An arginine sits in a loop of this target, an E3 ubiquitin-protein ligase, with an aspartate right beside it. These opposite charges lie at the edge of a set of strands, and together the loop and strands form much of the site our nanobody faces.

Target sequence: MHVSRDRSSLPGYERYGTIVISYYIPSGQQGDEHPNPGKPYQGASRIAYLPDTQEGNKVLKLLDRAFKQRLTFTIGRSSTTGQNNVVTWNDIHHKTSRDGGPTHYGYPDPDYLKRVQDELKAKGIY

Starting nanobody: DVQLQESGGGLVQAGGSLRLSCAASGSILKFQEMGWWRQAPGKEREFVARIDRRGYKVLADSVKGRFTISIDSAENTLALQMNRLKPEDTAVYYCFAAVRDMYWGQGTQVTVSS

Residues are numbered sequentially along each chain, without an antibody numbering scheme. All structures and outcomes here are predictions, so real binding may differ.

That arginine is the target's R98, and its neighbor is D99. At the start, the nanobody's CDR1 meets this pair, CDR2 lies over the target's D6 to S9, and CDR3 reaches the target's R46, I47, H104 and Y105. Each candidate is made from the best design so far and compared with it.

We begin with A98P in the nanobody's CDR3, which the calculation strongly disfavors. The alanine rests against the target's I47, and with proline the model cannot place the nanobody reliably. Proline restricts the backbone and removes its amide hydrogen, so it may distort the loop.

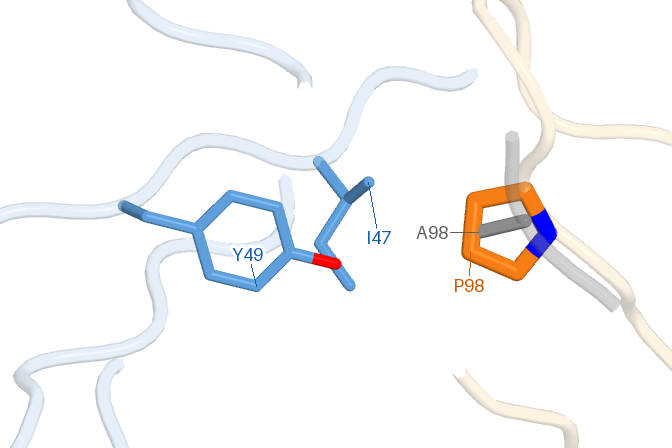
A98P near the target's I47 and Y49, with the old side chain in gray, the new one in orange and target residues in blue. These views use one predicted model apiece and draw its polar contacts as dashes; only those that persist from model to model count as bonds in the text.

R50Y and Y56H, both in CDR2, together make binding far less likely, by the model. R50 forms a salt bridge with the target's D6 and lies against V20, while Y56 covers D6 and R7 and hydrogen-bonds to the R7 backbone. No dependable complex emerges after the swap. Losing the positive charge beside D6 is a plausible cause, though either mutation could be responsible.

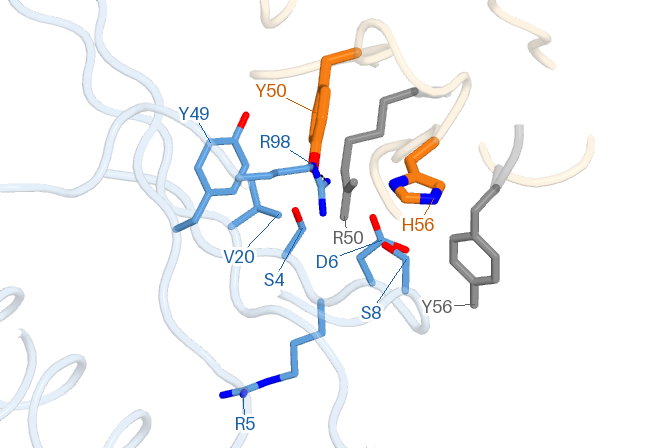
R50Y and Y56H, with target residues including D6, S8 and V20.

Next comes R100N in CDR3, and the calculation favors it. The arginine leans on the target's H104 and Y105. The asparagine instead hydrogen-bonds to T96 and the H104 backbone, and its own backbone pairs with that of T96. Elsewhere, the nanobody's D52 gains a salt bridge to the target's R98, while Y56 loses its D6 contact and its bond to R7. Closer pairing with the target loop may explain the gain, and N100 is carried forward.

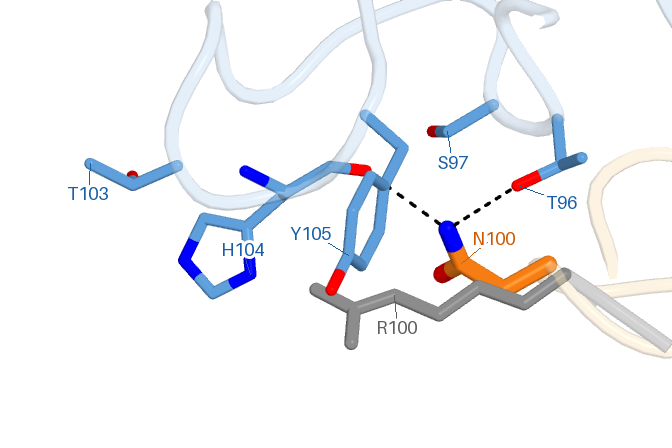
R100N beside the target's T96, H104 and Y105.

Combining Q32N in CDR1 with R54Y in CDR2 is heavily disfavored by the calculation. Q32 lies against the target's R98 and hydrogen-bonds to S97 and D99, whereas R54 only grazes S8 and S9. The candidate has no trustworthy placement. A shorter amide might fall short of its partners, or the tyrosine might fit poorly.

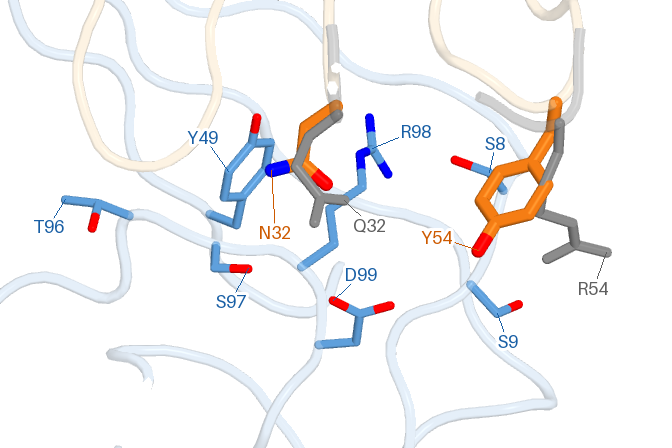
Q32N and R54Y, with the target's S8, S9 and T96 to D99.

With R53H in CDR2 and N100M in CDR3, the model finds the nanobody much less likely to bind. Before the swap, R53 has a salt bridge to the target's D99, and N100 is bonded to T96 and H104. Histidine is mostly uncharged and methionine is a poor hydrogen-bonding partner, but with no reliable complex to inspect, the cause stays open.

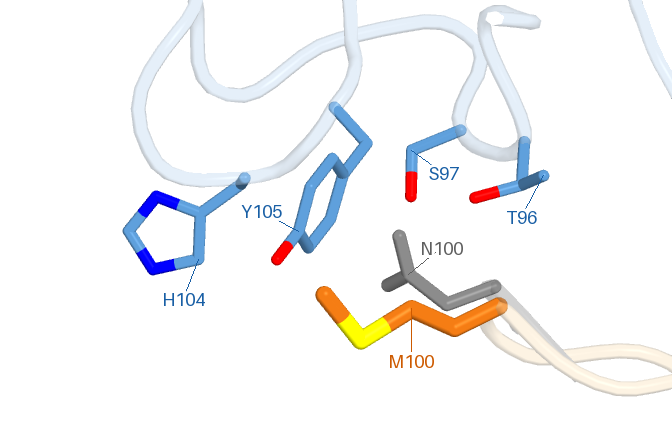
N100M near the target's T96, S97, H104 and Y105.

R50M, on its own, is strongly disfavored by the calculation. Methionine keeps the contact with the target's V20 but gives up arginine's salt bridge to D6 and hydrogen bond to S4. The nanobody's M102 picks up I47, while N100 loses its bond to H104. Those polar links from R50 appear to outweigh any repulsion from the target's nearby R98, which also fits the earlier tyrosine result.

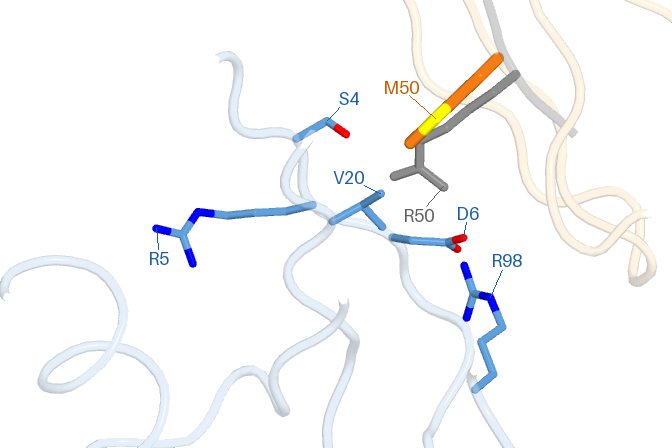
R50M with the target's S4, D6, V20 and R98.

Shortening a CDR1 acid with E33D makes the nanobody more likely to bind, by the model. Both acids form a salt bridge with the target's R98, and both touch and hydrogen-bond to Y49. Aspartate loses the I47 contact and sits near the like charge of D6, so the contacts do not explain the improvement. D33 joins the best design so far.

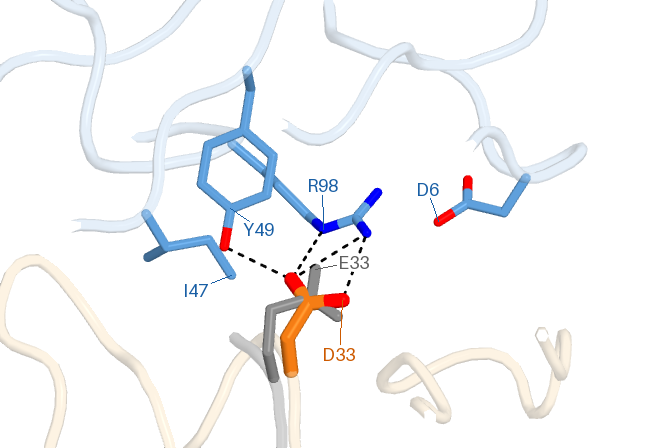
E33D among the target's D6, I47, Y49 and R98.

The calculation favors D52T in CDR2. The aspartate has a salt bridge to the target's R98 but also sits close to the negative D6. Threonine gives up that bridge, keeps the hydrogen bond to S8 and settles against D6. Relieving the repulsion is probably worth more than the lost bridge, and T52 is kept.

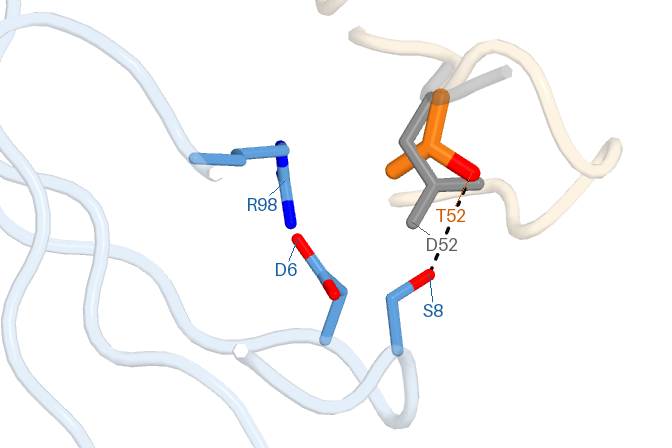
D52T with the target's D6, S8 and R98.

Q32D in CDR1 and V99K in CDR3 arrive together and raise the modelled likelihood of binding. Like the glutamine, D32 lies against the target's R98 and hydrogen-bonds to its backbone, but it drops the bonds to S97 and D99 and brings a like charge near D99. Where valine had no lasting contact, K99 now hydrogen-bonds to the target's S97 and forms a salt bridge with D99. The lysine seems to take over the glutamine's former partners. Neither mutation can be credited alone, and both go forward.

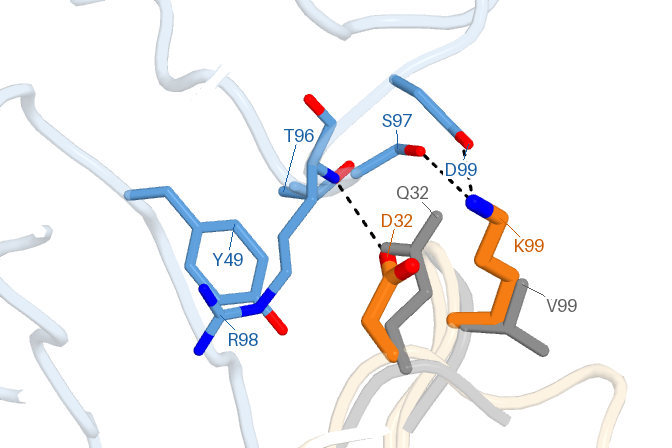
Q32D and V99K beside the target's S97, R98 and D99.

D32A is disfavored by the calculation. Alanine merely brushes the target's Y49 and R98, losing aspartate's snug contact and backbone hydrogen bond with R98. The nanobody's K99 also lets go of S97 and R50 packs less against D6, although R45 and N100 gain bonds to the target's Y24 and H104. Position 32 seems to need a side chain that can grip the loop, so D32 stays.

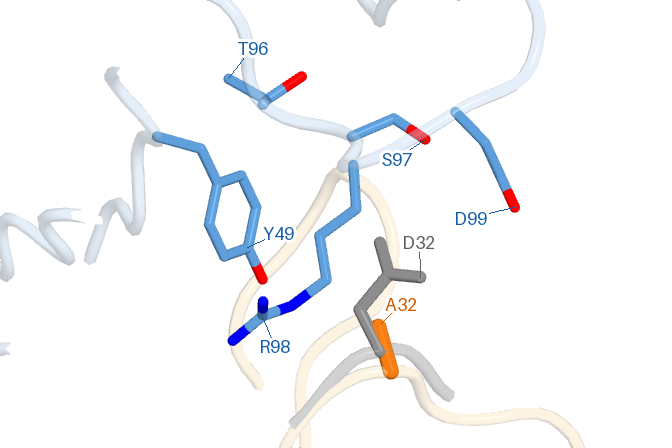
D32A near the target's Y49, S97 and R98.

Reversing a charge with D33R leaves the nanobody far less likely to bind, by the model. The aspartate pairs with the target's R98 and hydrogen-bonds to Y49, and the arginine version yields no convincing complex. A bulky positive group facing R98 would be expected to repel it and crowd the site.

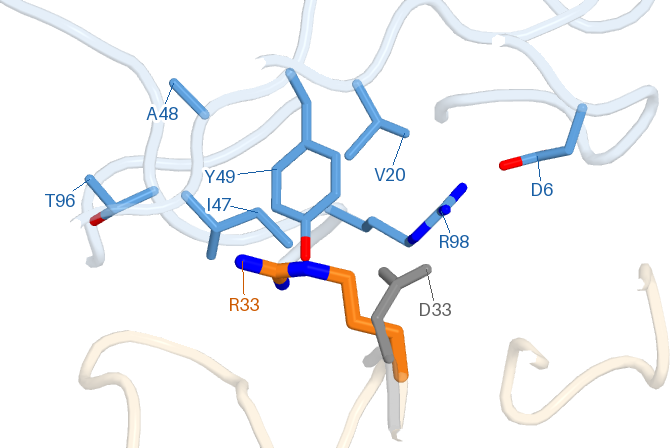
D33R laid onto the earlier design's pose, with target residues including D6, Y49 and R98.

The calculation is indifferent to Y56N in CDR2 paired with N100T in CDR3. N56 trades tyrosine's packing on the target's R7 and S8 for a hydrogen bond to S8. T100 preserves the backbone pairing with T96 and adds contact with Y105, and the nanobody's D32 gains a bond to S97. These exchanges may roughly balance, and neither mutation is adopted.

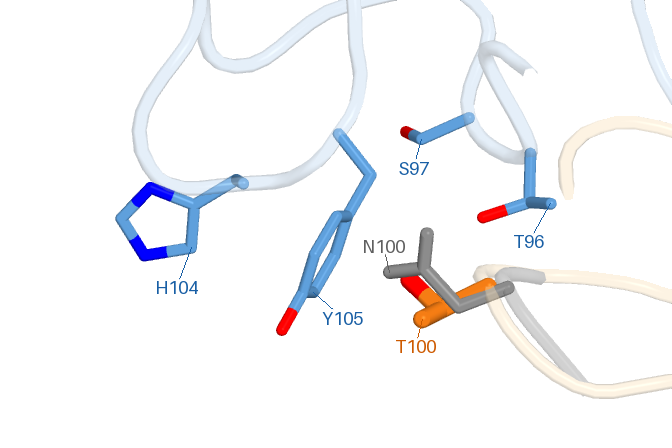
N100T with the target's T96, S97, H104 and Y105.

T52N in CDR2 with N100R in CDR3 leaves predicted binding about level. T52 by now touches the target only lightly, while N52 hydrogen-bonds to D6 and S8, and the nanobody's R50 and V58 lose packing on D6. The returning arginine touches Y105 and this time keeps the backbone pairing with T96, suggesting that the pairing matters more than asparagine itself. The best design so far is unchanged.

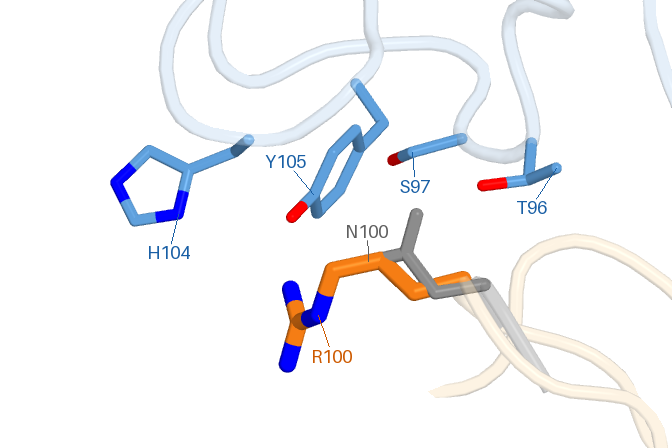
N100R beside the target's T96, H104 and Y105.

M34V in CDR1 is neither favored nor disfavored by the calculation. Neither side chain makes lasting contact with the target, which probably explains the tie, and M34 remains.

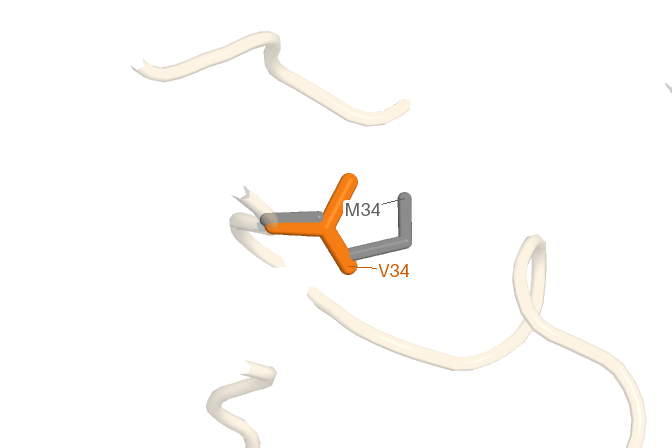
M34V, with no target residue close enough to draw.

After R53S in CDR2, the model rates binding about as likely as before. Serine gives up the salt bridge to the target's D99 and makes no steady contact in return. The bridge appears dispensable here, perhaps because the nanobody's K99 also pairs with D99. R53 is retained.

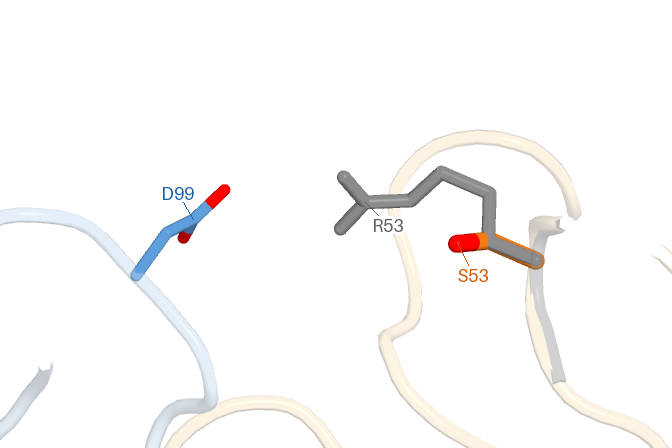
R53S and the target's D99.

K57T, also in CDR2, makes no real difference to the calculation. Neither lysine nor threonine engages the target consistently, and the mutation is not kept.

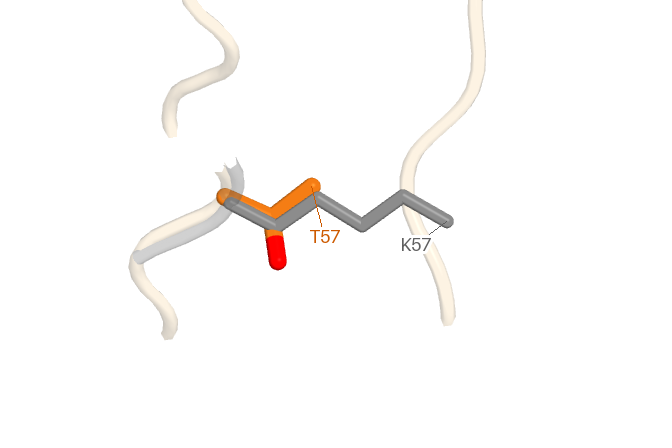
K57T, with no target residue near enough to show.

The best design overall carries Q32D, E33D, D52T, V99K and R100N. The model places it confidently and finds it far more likely to bind than the starting nanobody.

Final nanobody: DVQLQESGGGLVQAGGSLRLSCAASGSILKFDDMGWWRQAPGKEREFVARITRRGYKVLADSVKGRFTISIDSAENTLALQMNRLKPEDTAVYYCFAAKNDMYWGQGTQVTVSS

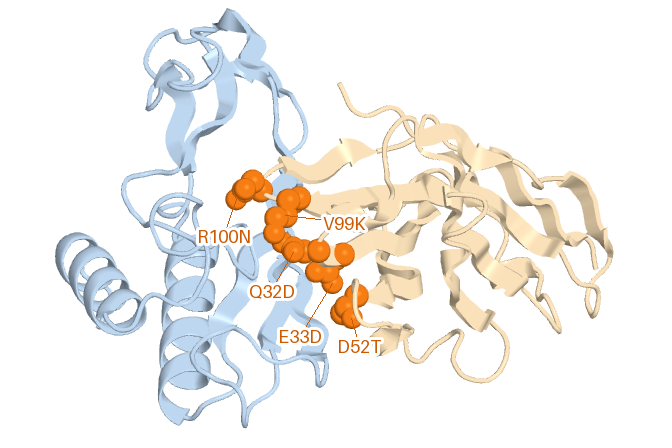
The final complex, with the target in pale blue, the nanobody in pale orange and side chains that differ from the start as orange spheres.

For this target, the predictions favor careful placement of charge. The target's R98 is best met by aspartates at nanobody positions 32 and 33, with D33 also bonding to Y49. The target's D6 calls for arginine at 50 and a neutral polar residue such as threonine at 52. Lysine at 99, favored together with D32, serves the target's S97 and D99. Position 100 should pair its backbone with the target's T96, as asparagine does and as threonine and arginine can alongside other mutations.

Around these polar contacts, the nanobody's A98 rests on I47, M102 and W104 on S45, and W37 and F47 on H2, though only A98 was varied. Positions 34, 53 and 57 tolerate valine, serine and threonine, respectively. The predictions argue against proline at 98, arginine at 33, alanine at 32, an acid at 52 and giving up the arginine at 50.